Researcher: Which surface does the binder cover? The target is an anti-sigma factor antagonist from Actinomycetota, possibly just one domain: MEGPQRRHGDSGDSVGELAEGRAAEIVIDTGIEPTGAPLITVSGELDSSNVASLEAAIASITAERPERLVFDLSGLRFMDSAGISALIGATGKVRDVRLREPSQAVRRVIELTGLTGVLPIGP

The starting antibody Fv is: VH: QVQLVQSGAEMKKPGSSVKVSCKASGGSFDIVVIDWVRQAPGQGLEWMGGINLIYGATKYAEKFQGRLTITADRATNTAYMELSSLRFEDTAIYYCARLDPDLRDLYEDEYWGQGTLVTVSS VL: DIVMTQSPLSLPVTPGEPASISCRSNQSFLDDDGDTYLNWYLQRPGQSPQVLIYFVSNRAPGVPDRFSGSGSGTDFTLKISRVEAEDVGVYYCMQRLNGPSTFGPGTKVDIK

The two are predicted to dock like this:
């Protein structure tokens, strides 16, 4: 995940790659939780425009075949179906996937769609 | 605008099966749950089961376990219910309902099909 | 399963006057954050049900502000501040989250 370089928009982009409107911001951090399991922290807004960053983090961690993977969603304000699909994809690679501290909106989607058995939410 | 169009009325004999379709048209298919609800003549609404279209997970009321199968075809945005071993008391209007949770504003959009009358008689 | 009851089961109304429908559950169905997955539906004669209120008190898009919901725990209320002729039909409460979803028995609202 690159730093905040997008805040320097006066740099004079001469390439035809103009950004359309406001893109969703996402910050992905990886680490180890106190129990020793891999931890992915997701902050901001997750949608199809930036979900590849999460998928890359998942792929990097799951290449080592961990028994458990934890997602800290406490900083995640929004997630669409692309984000949900990425989290489900992790369950195909790791037997014990946990979601920590999702927002009320994110939790409601997981509960209303019946995904709590696949994407358990817990402390 | 999302619309749900269900298959036409069915006349069935006891012991047979019925398969009802529910095709969604229009709108976004981001996060979608399809529920099935029936209403016997002169009676209230009874939830039967549902399916999410993202993962295909299903949930059934216990009374219908073993007789009800809910499936979906994401390519055609169509959900199906199949109710087997039909009895006279299964005569009802069968509705599908689509739930689209709104992650940003903590409200949900919900749409209902027109209903499918299934009559079970000898 | 959570059993939902409603009262009254039949409610004759006069246009322009308020109406109130009660819904009760046999047990609480709050989640950890205190959210209550309690919806209200209207089924007009010959029509499919339509959602009026979700999460106890939030009006669905396009629902007039004369409809309001309230309640907590096991007791919930739908109010119509000024009944109009198009409000006739059967009103159902429903819990969505705890186990299988369940509907109340319905309250038939008629103009007297």
């Amino acid at each position: 995940m690159e730093g905040p370089q997008r805040r320097h928009g006066d740099s004079g982009d001469s390439v035809g790659e103009l950004a359309e409107g406001r893109a969703a911001e996402i910050v992905i951090d990886t680490g180890i939780e106190p129990t020793g399991a891999p931890l992915i922290t997701v902050s901001g807004e997750l949608d199809s425009s930036n979900v590849a960053s999460l998928e890359a983090a998942i792929a990097s961690i799951t290449a080592e075949r961990p028994e458990r993977l934890v997602f800290d969603l406490s900083g995640l304000r929004f997630m669409d179906s692309a984000g949900i699909s990425a989290l489900i994809g992790a369950t195909g690679k790791v037997r014990d996937v946990r979601l920590r501290e999702p927002s009320q909106a994110v939790r409601r989607v997981i509960e209303l769609t019946g995904l709590t058995g696949v994407l358990p939410i817990g402390p | 605008q999302v619309q749900l169009v269900q298959s036409g009325a069915e006349m069935k004999k006891p012991g047979s099966s019925v398969k009802v379709s529910c095709k969604a048209s229009g709108g976004s298919f981001d996060i979608v749950v399809i529920d099935w609800v029936r209403q016997a003549p002169g009676q209230g609404l009874e939830w039967m089961g549902g399916i999410n279209l993202i993962y295909g997970a299903t949930k059934y009321a216990e009374k219908f376990q073993g007789r009800l199968t809910i499936t979906a075809d994401r390519a055609t945005n169509t959900a199906y219910m199949e109710l087997s071993s039909l009895r006279f008391e299964d005569t009802a209007i069968y509705y599908c309902a689509r739930l689209d949770p709104d992650l940003r504003d903590l409200y949900e959009d919900e749409y209902w099909g027109q209903g499918t009358l299934v009559t079970v008689s000898s | 399963d959570i059993v939902m009851t409603q009262s009254p089961l039949s409610l004759p109304v006069t246009p322009g006057e308020p109406a109130s429908i009660s819904c009760r559950s046999n047990q609480s169905f709050l989640d950890d954050d205190g959210d209550t997955y309690l919806n209200w539906y209207l089924q007009r004669p010959g029509q499919s049900p339509q959602v009026l209120i979700y999460f106890v008190s939030n009006r669905a898009p396009g629902v007039p502000d004369r409809f309001s919901g309230s309640g907590s725990g096991t007791d919930f209320t739908l109010k119509i501040s000024r009944v109009e002729a198009e409000d006739v039909g059967v009103y159902y409460c429903m819990q969505r989250l705890n186990g299988p979803s369940t509907f109340g028995p319905g309250t038939k609202v008629d103009i007297k």

Modeller: It covers two helical stretches and their neighbouring loops. These structures and outcomes are all model predictions, untested by experiment. Numbering is sequential along each chain; residues marked heavy or light are the binder's, and the rest are the target's.

Researcher: What does light p.Asp35Asn do?

Modeller: It ranks lower than the start, which remains the running best. The mutation removes a negative charge from CDR-L1, but neither design has a reliable pose to explain the result.

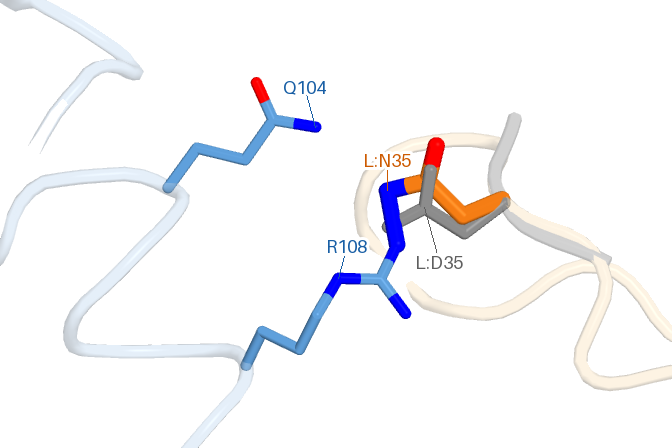
Light p.Asp35Asn near Gln104 and Arg108, old binder overlaid on the new pose, with old side chains gray, new ones orange and target residues blue. The close-ups each come from a single predicted structure, whose polar contacts are dashed; only those that persist from model to model count as bonds in the text.

Researcher: And heavy p.Leu99Ile + heavy p.Arg104Lys + light p.Phe55Tyr?

Modeller: That comes out behind in the prediction. These are conservative mutations in CDR-H3 and CDR-L2, and with placement still uncertain, contacts offer no explanation.

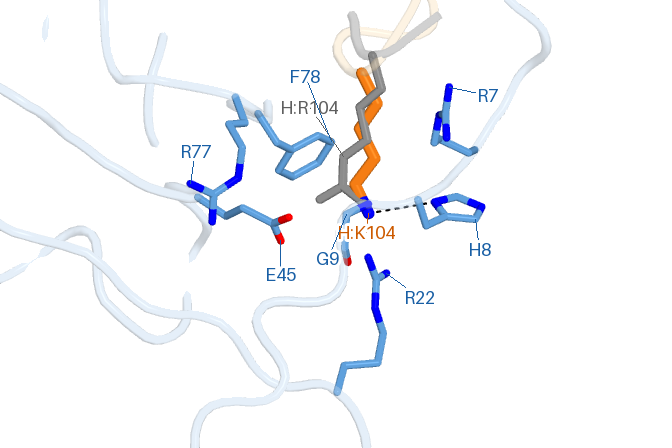
Heavy p.Arg104Lys near Glu45, Arg77 and Phe78, old binder overlaid on the new pose.

Researcher: How about light p.Asp33Tyr + light p.Asn58Glu?

Modeller: The pair ranks higher and becomes the running best. A defined pose appears: light Tyr33 in CDR-L1 rests against Arg107 and Ile121, while light Glu58 in CDR-L2 forms a salt bridge with Arg108. Either mutation could be responsible.

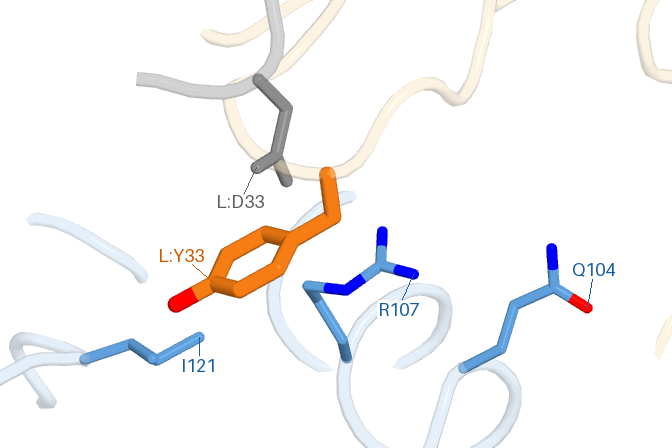
Light p.Asp33Tyr with Gln104, Arg107 and Ile121.

Researcher: What happens with heavy p.Pro101Leu + light p.Tyr33Asp?

Modeller: Predicted affinity is higher, and both carry forward. In CDR-H3, heavy Pro101 lay against Val109 and Thr113; leucine meets Leu112 instead. The restored light Asp33 gives up Ile121 but bridges to Arg107, which light Asp35 releases. Heavy Asp30 gains a hydrogen bond to Ser81's backbone, and heavy Ile31 reaches Val109. The credit cannot be divided.

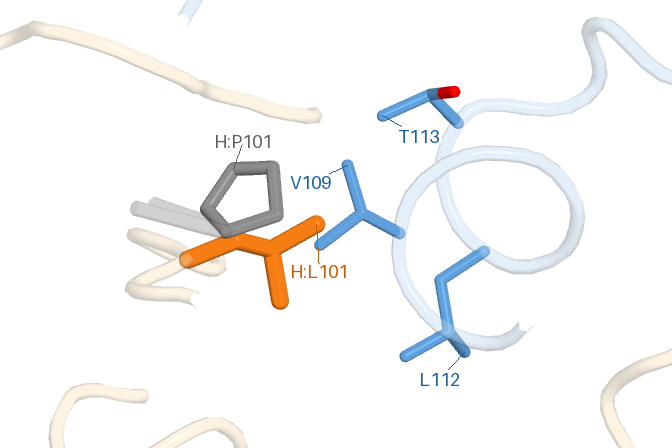
Heavy p.Pro101Leu with Val109, Leu112 and Thr113.

Researcher: And light p.Tyr37Lys?

Modeller: The modelled interaction gets much weaker. This CDR-L1 tyrosine hydrogen-bonded to Glu111 and leaned on it and Leu112; with lysine, the binder has no dependable pose. Lysine could in principle pair with glutamate, but apparently cannot replace the ring's shape and hydroxyl.

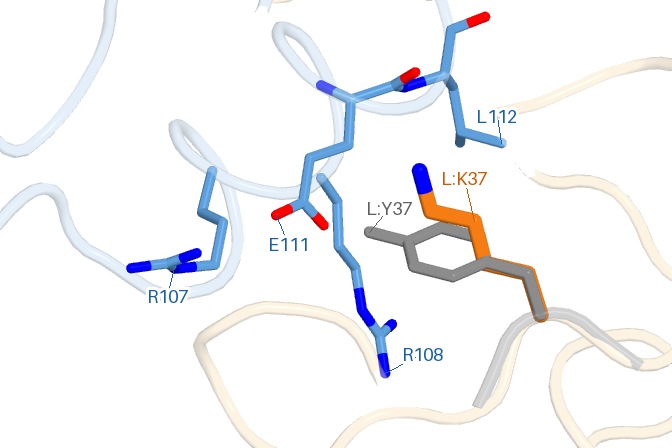
Light p.Tyr37Lys near Glu111 and Leu112, the variant overlaid on the earlier pose.

Researcher: What about heavy p.Glu108Arg?

Modeller: It comes out ahead in the prediction and is kept. The CDR-H3 glutamate had no consistent target contact, and arginine only grazes Leu112, so contacts explain little.

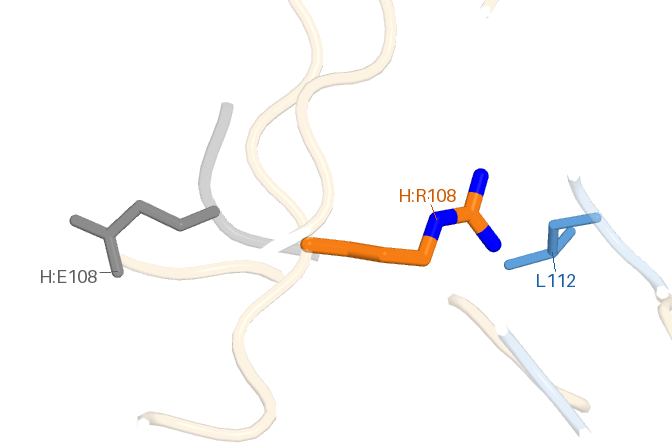
Heavy p.Glu108Arg beside Leu112.

Researcher: How does heavy p.Leu101Glu + heavy p.Leu103Trp fare?

Modeller: It ranks far lower. Heavy Leu101 had settled against Val109 and Leu112, whereas glutamate just skims Val109. Tryptophan keeps heavy Leu103's contacts with Phe78, Met79 and Val109, but trades Ala105 and Val106 for Asp80, Ser81 and Ile84, and heavy Ile31 loses Ile84. Charge on a greasy surface, excess bulk, or both may be to blame.

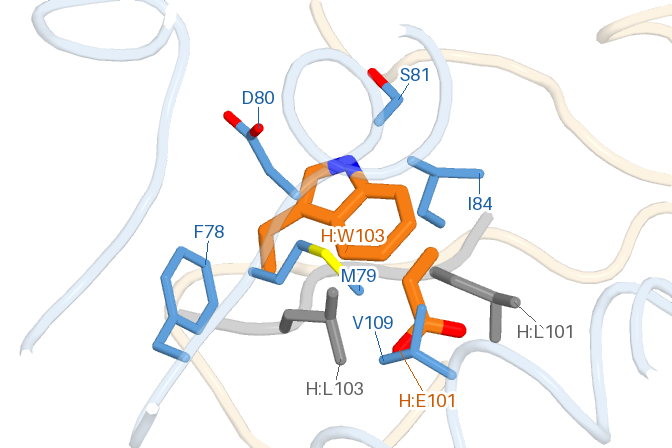
Heavy p.Leu103Trp + heavy p.Leu101Glu with Phe78, Met79, Ile84 and Val109, old binder overlaid on the new pose.

Researcher: And light p.Phe55Glu?

Modeller: Predicted affinity is lower. Phenylalanine lay against Arg108; glutamate bridges to it, but light Glu58 loses its own bridge, and heavy Ile31 leaves Asp80 and Ile84. The new acid seems merely to displace an existing partner while sacrificing the ring.

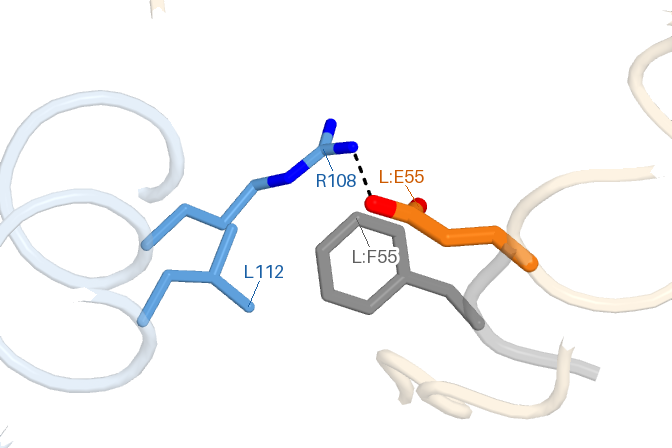
Light p.Phe55Glu with Arg108 and Leu112.

Researcher: What comes of heavy p.Ile31Arg + heavy p.Asn52Thr + heavy p.Arg104Trp?

Modeller: They fall far behind in the prediction, leaving no trustworthy pose. Previously, heavy Ile31 in CDR-H1 nestled among Asp80, Ser81, Ile84 and Val109, heavy Asn52 in CDR-H2 hydrogen-bonded to Thr113's backbone, and heavy Arg104 rested on Phe78. Arginine may suit isoleucine's partly hydrophobic niche poorly, but no mutation is isolated.

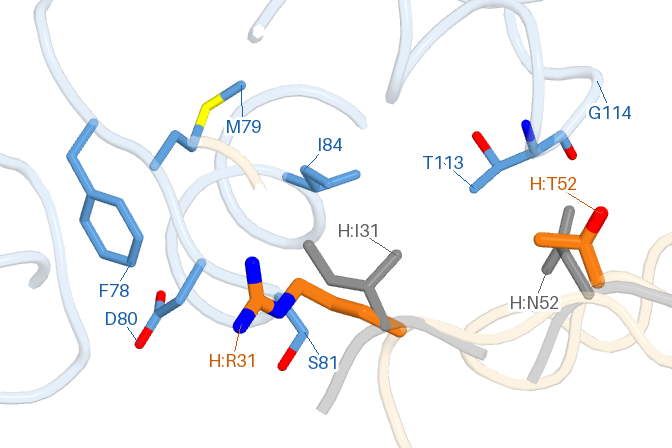
Heavy p.Ile31Arg + heavy p.Asn52Thr near Asp80, Ser81, Ile84 and Thr113, the variant overlaid on the earlier pose.

Researcher: What about heavy p.Ala57Leu?

Modeller: The modelled interaction gets stronger, giving a new running best. Alanine in CDR-H2 made no lasting contact, while leucine brushes Thr113 and Gly114. Its extra reach may help, though such light contact is thin evidence.

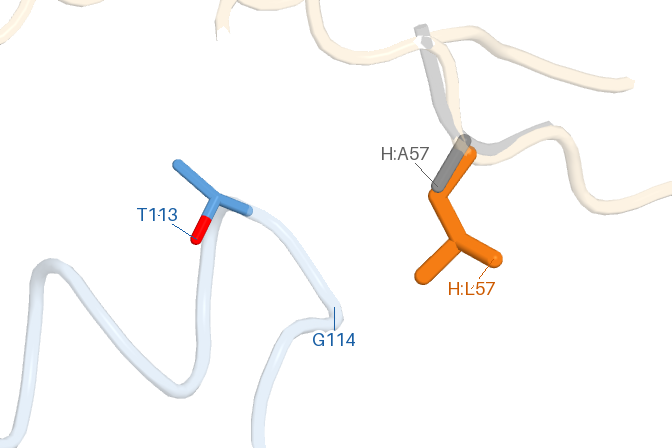
Heavy p.Ala57Leu with Thr113 and Gly114.

Researcher: And heavy p.Asn52Asp + heavy p.Tyr55Ala + heavy p.Leu103Ile?

Modeller: This combination ranks higher and carries forward. Heavy Asp52 stays against Thr113 without the backbone hydrogen bond, heavy Ala55 retains little of tyrosine's contact with Ile88 and Leu115, and heavy Ile103 keeps leucine's partners. Meanwhile, heavy Ile54 gains Ser85 and heavy Leu57 gains Leu115. Removing the ring may let CDR-H2 settle closer, though the individual effects are unknown.

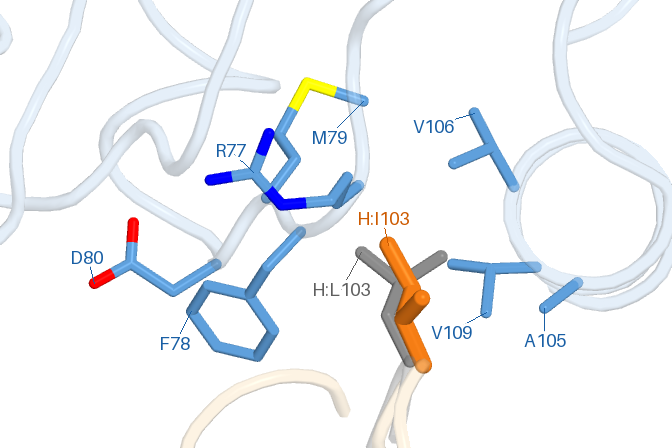
Heavy p.Leu103Ile with Phe78, Met79, Ala105, Val106 and Val109.

Researcher: What does heavy p.Ile54Leu + heavy p.Leu99Met do?

Modeller: It comes out behind in the prediction. Heavy Ile54 touched Ser81, Ile84 and Ser85; leucine exchanges Ser85 for Ile88. Neither residue at heavy 99 steadily contacts the target, although an indirect effect is possible.

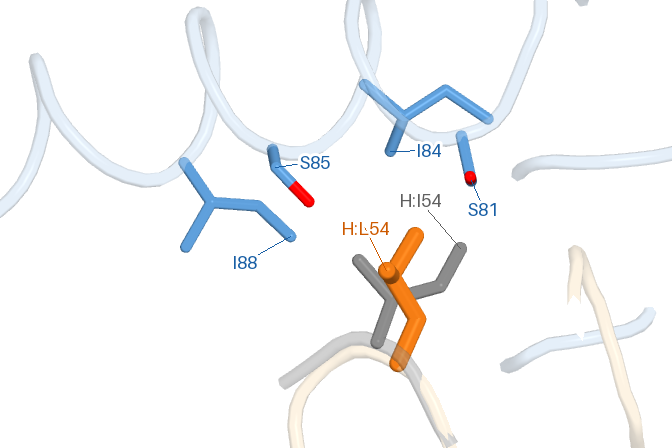
Heavy p.Ile54Leu with Ser81, Ile84, Ser85 and Ile88.

Researcher: And heavy p.Ile54Leu + heavy p.Leu106Asp?

Modeller: Predicted affinity is lower. Heavy Leu54 again misses Ser85. In CDR-H3, heavy Asp106 replaces leucine's packing against Arg108 with a salt bridge, while heavy Asp30 and heavy Ile31 lose Asp80. Either mutation could contribute.

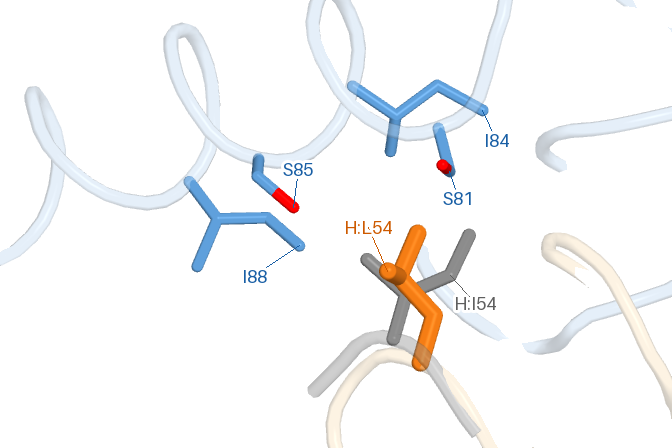
Heavy p.Ile54Leu amid Ser81, Ile84, Ser85 and Ile88.

Researcher: What about heavy p.Ile54Leu alone?

Modeller: It ranks lower, again swapping Ser85 for Ile88. Isoleucine branches nearer the backbone, which probably fits this helix better. Since this mutation is unfavorable by itself, the two preceding trials say little about its companions.

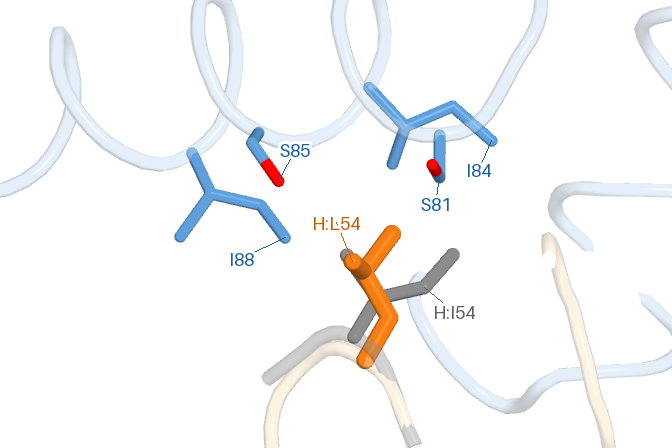
Heavy p.Ile54Leu alone, beside Ser81, Ile84, Ser85 and Ile88.

Researcher: Which design is best overall?

Modeller: The running best carrying heavy p.Asn52Asp + heavy p.Tyr55Ala + heavy p.Ala57Leu + heavy p.Pro101Leu + heavy p.Leu103Ile + heavy p.Glu108Arg + light p.Asn58Glu. It ranks far higher than the start, with a confidently predicted interface. Its sequence is: VH: QVQLVQSGAEMKKPGSSVKVSCKASGGSFDIVVIDWVRQAPGQGLEWMGGIDLIAGLTKYAEKFQGRLTITADRATNTAYMELSSLRFEDTAIYYCARLDLDIRDLYRDEYWGQGTLVTVSS VL: DIVMTQSPLSLPVTPGEPASISCRSNQSFLDDDGDTYLNWYLQRPGQSPQVLIYFVSERAPGVPDRFSGSGSGTDFTLKISRVEAEDVGVYYCMQRLNGPSTFGPGTKVDIK

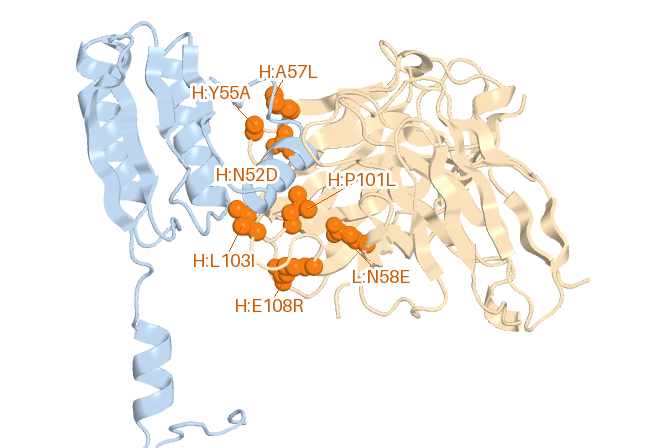
The whole final complex, target pale blue and binder pale orange, with side chains that differ from the start as orange spheres.

Researcher: So what does this target want from a binder?

Modeller: The predictions favor aliphatic side chains over its hydrophobic centre: heavy Ile31 and heavy Ile54 by Ile84, heavy Leu101 on Val109 and Leu112, heavy Ile103 among Phe78, Met79 and Val106, and heavy Leu57 on Leu115 and Val118.

Around that, they favor complementary polar groups: light Asp33 for Arg107, light Asp35 and light Glu58 for Arg108, heavy Arg104 for Glu45, and heavy Asp30 hydrogen-bonding to Ser81. Rings suit light Tyr37, against Glu111 and Leu112, and light Phe55, against Arg108.

They argue against replacing those rings with charges, against leucine at heavy 54 and, less certainly because those mutations came in groups, against charge or extra bulk in the hydrophobic centre.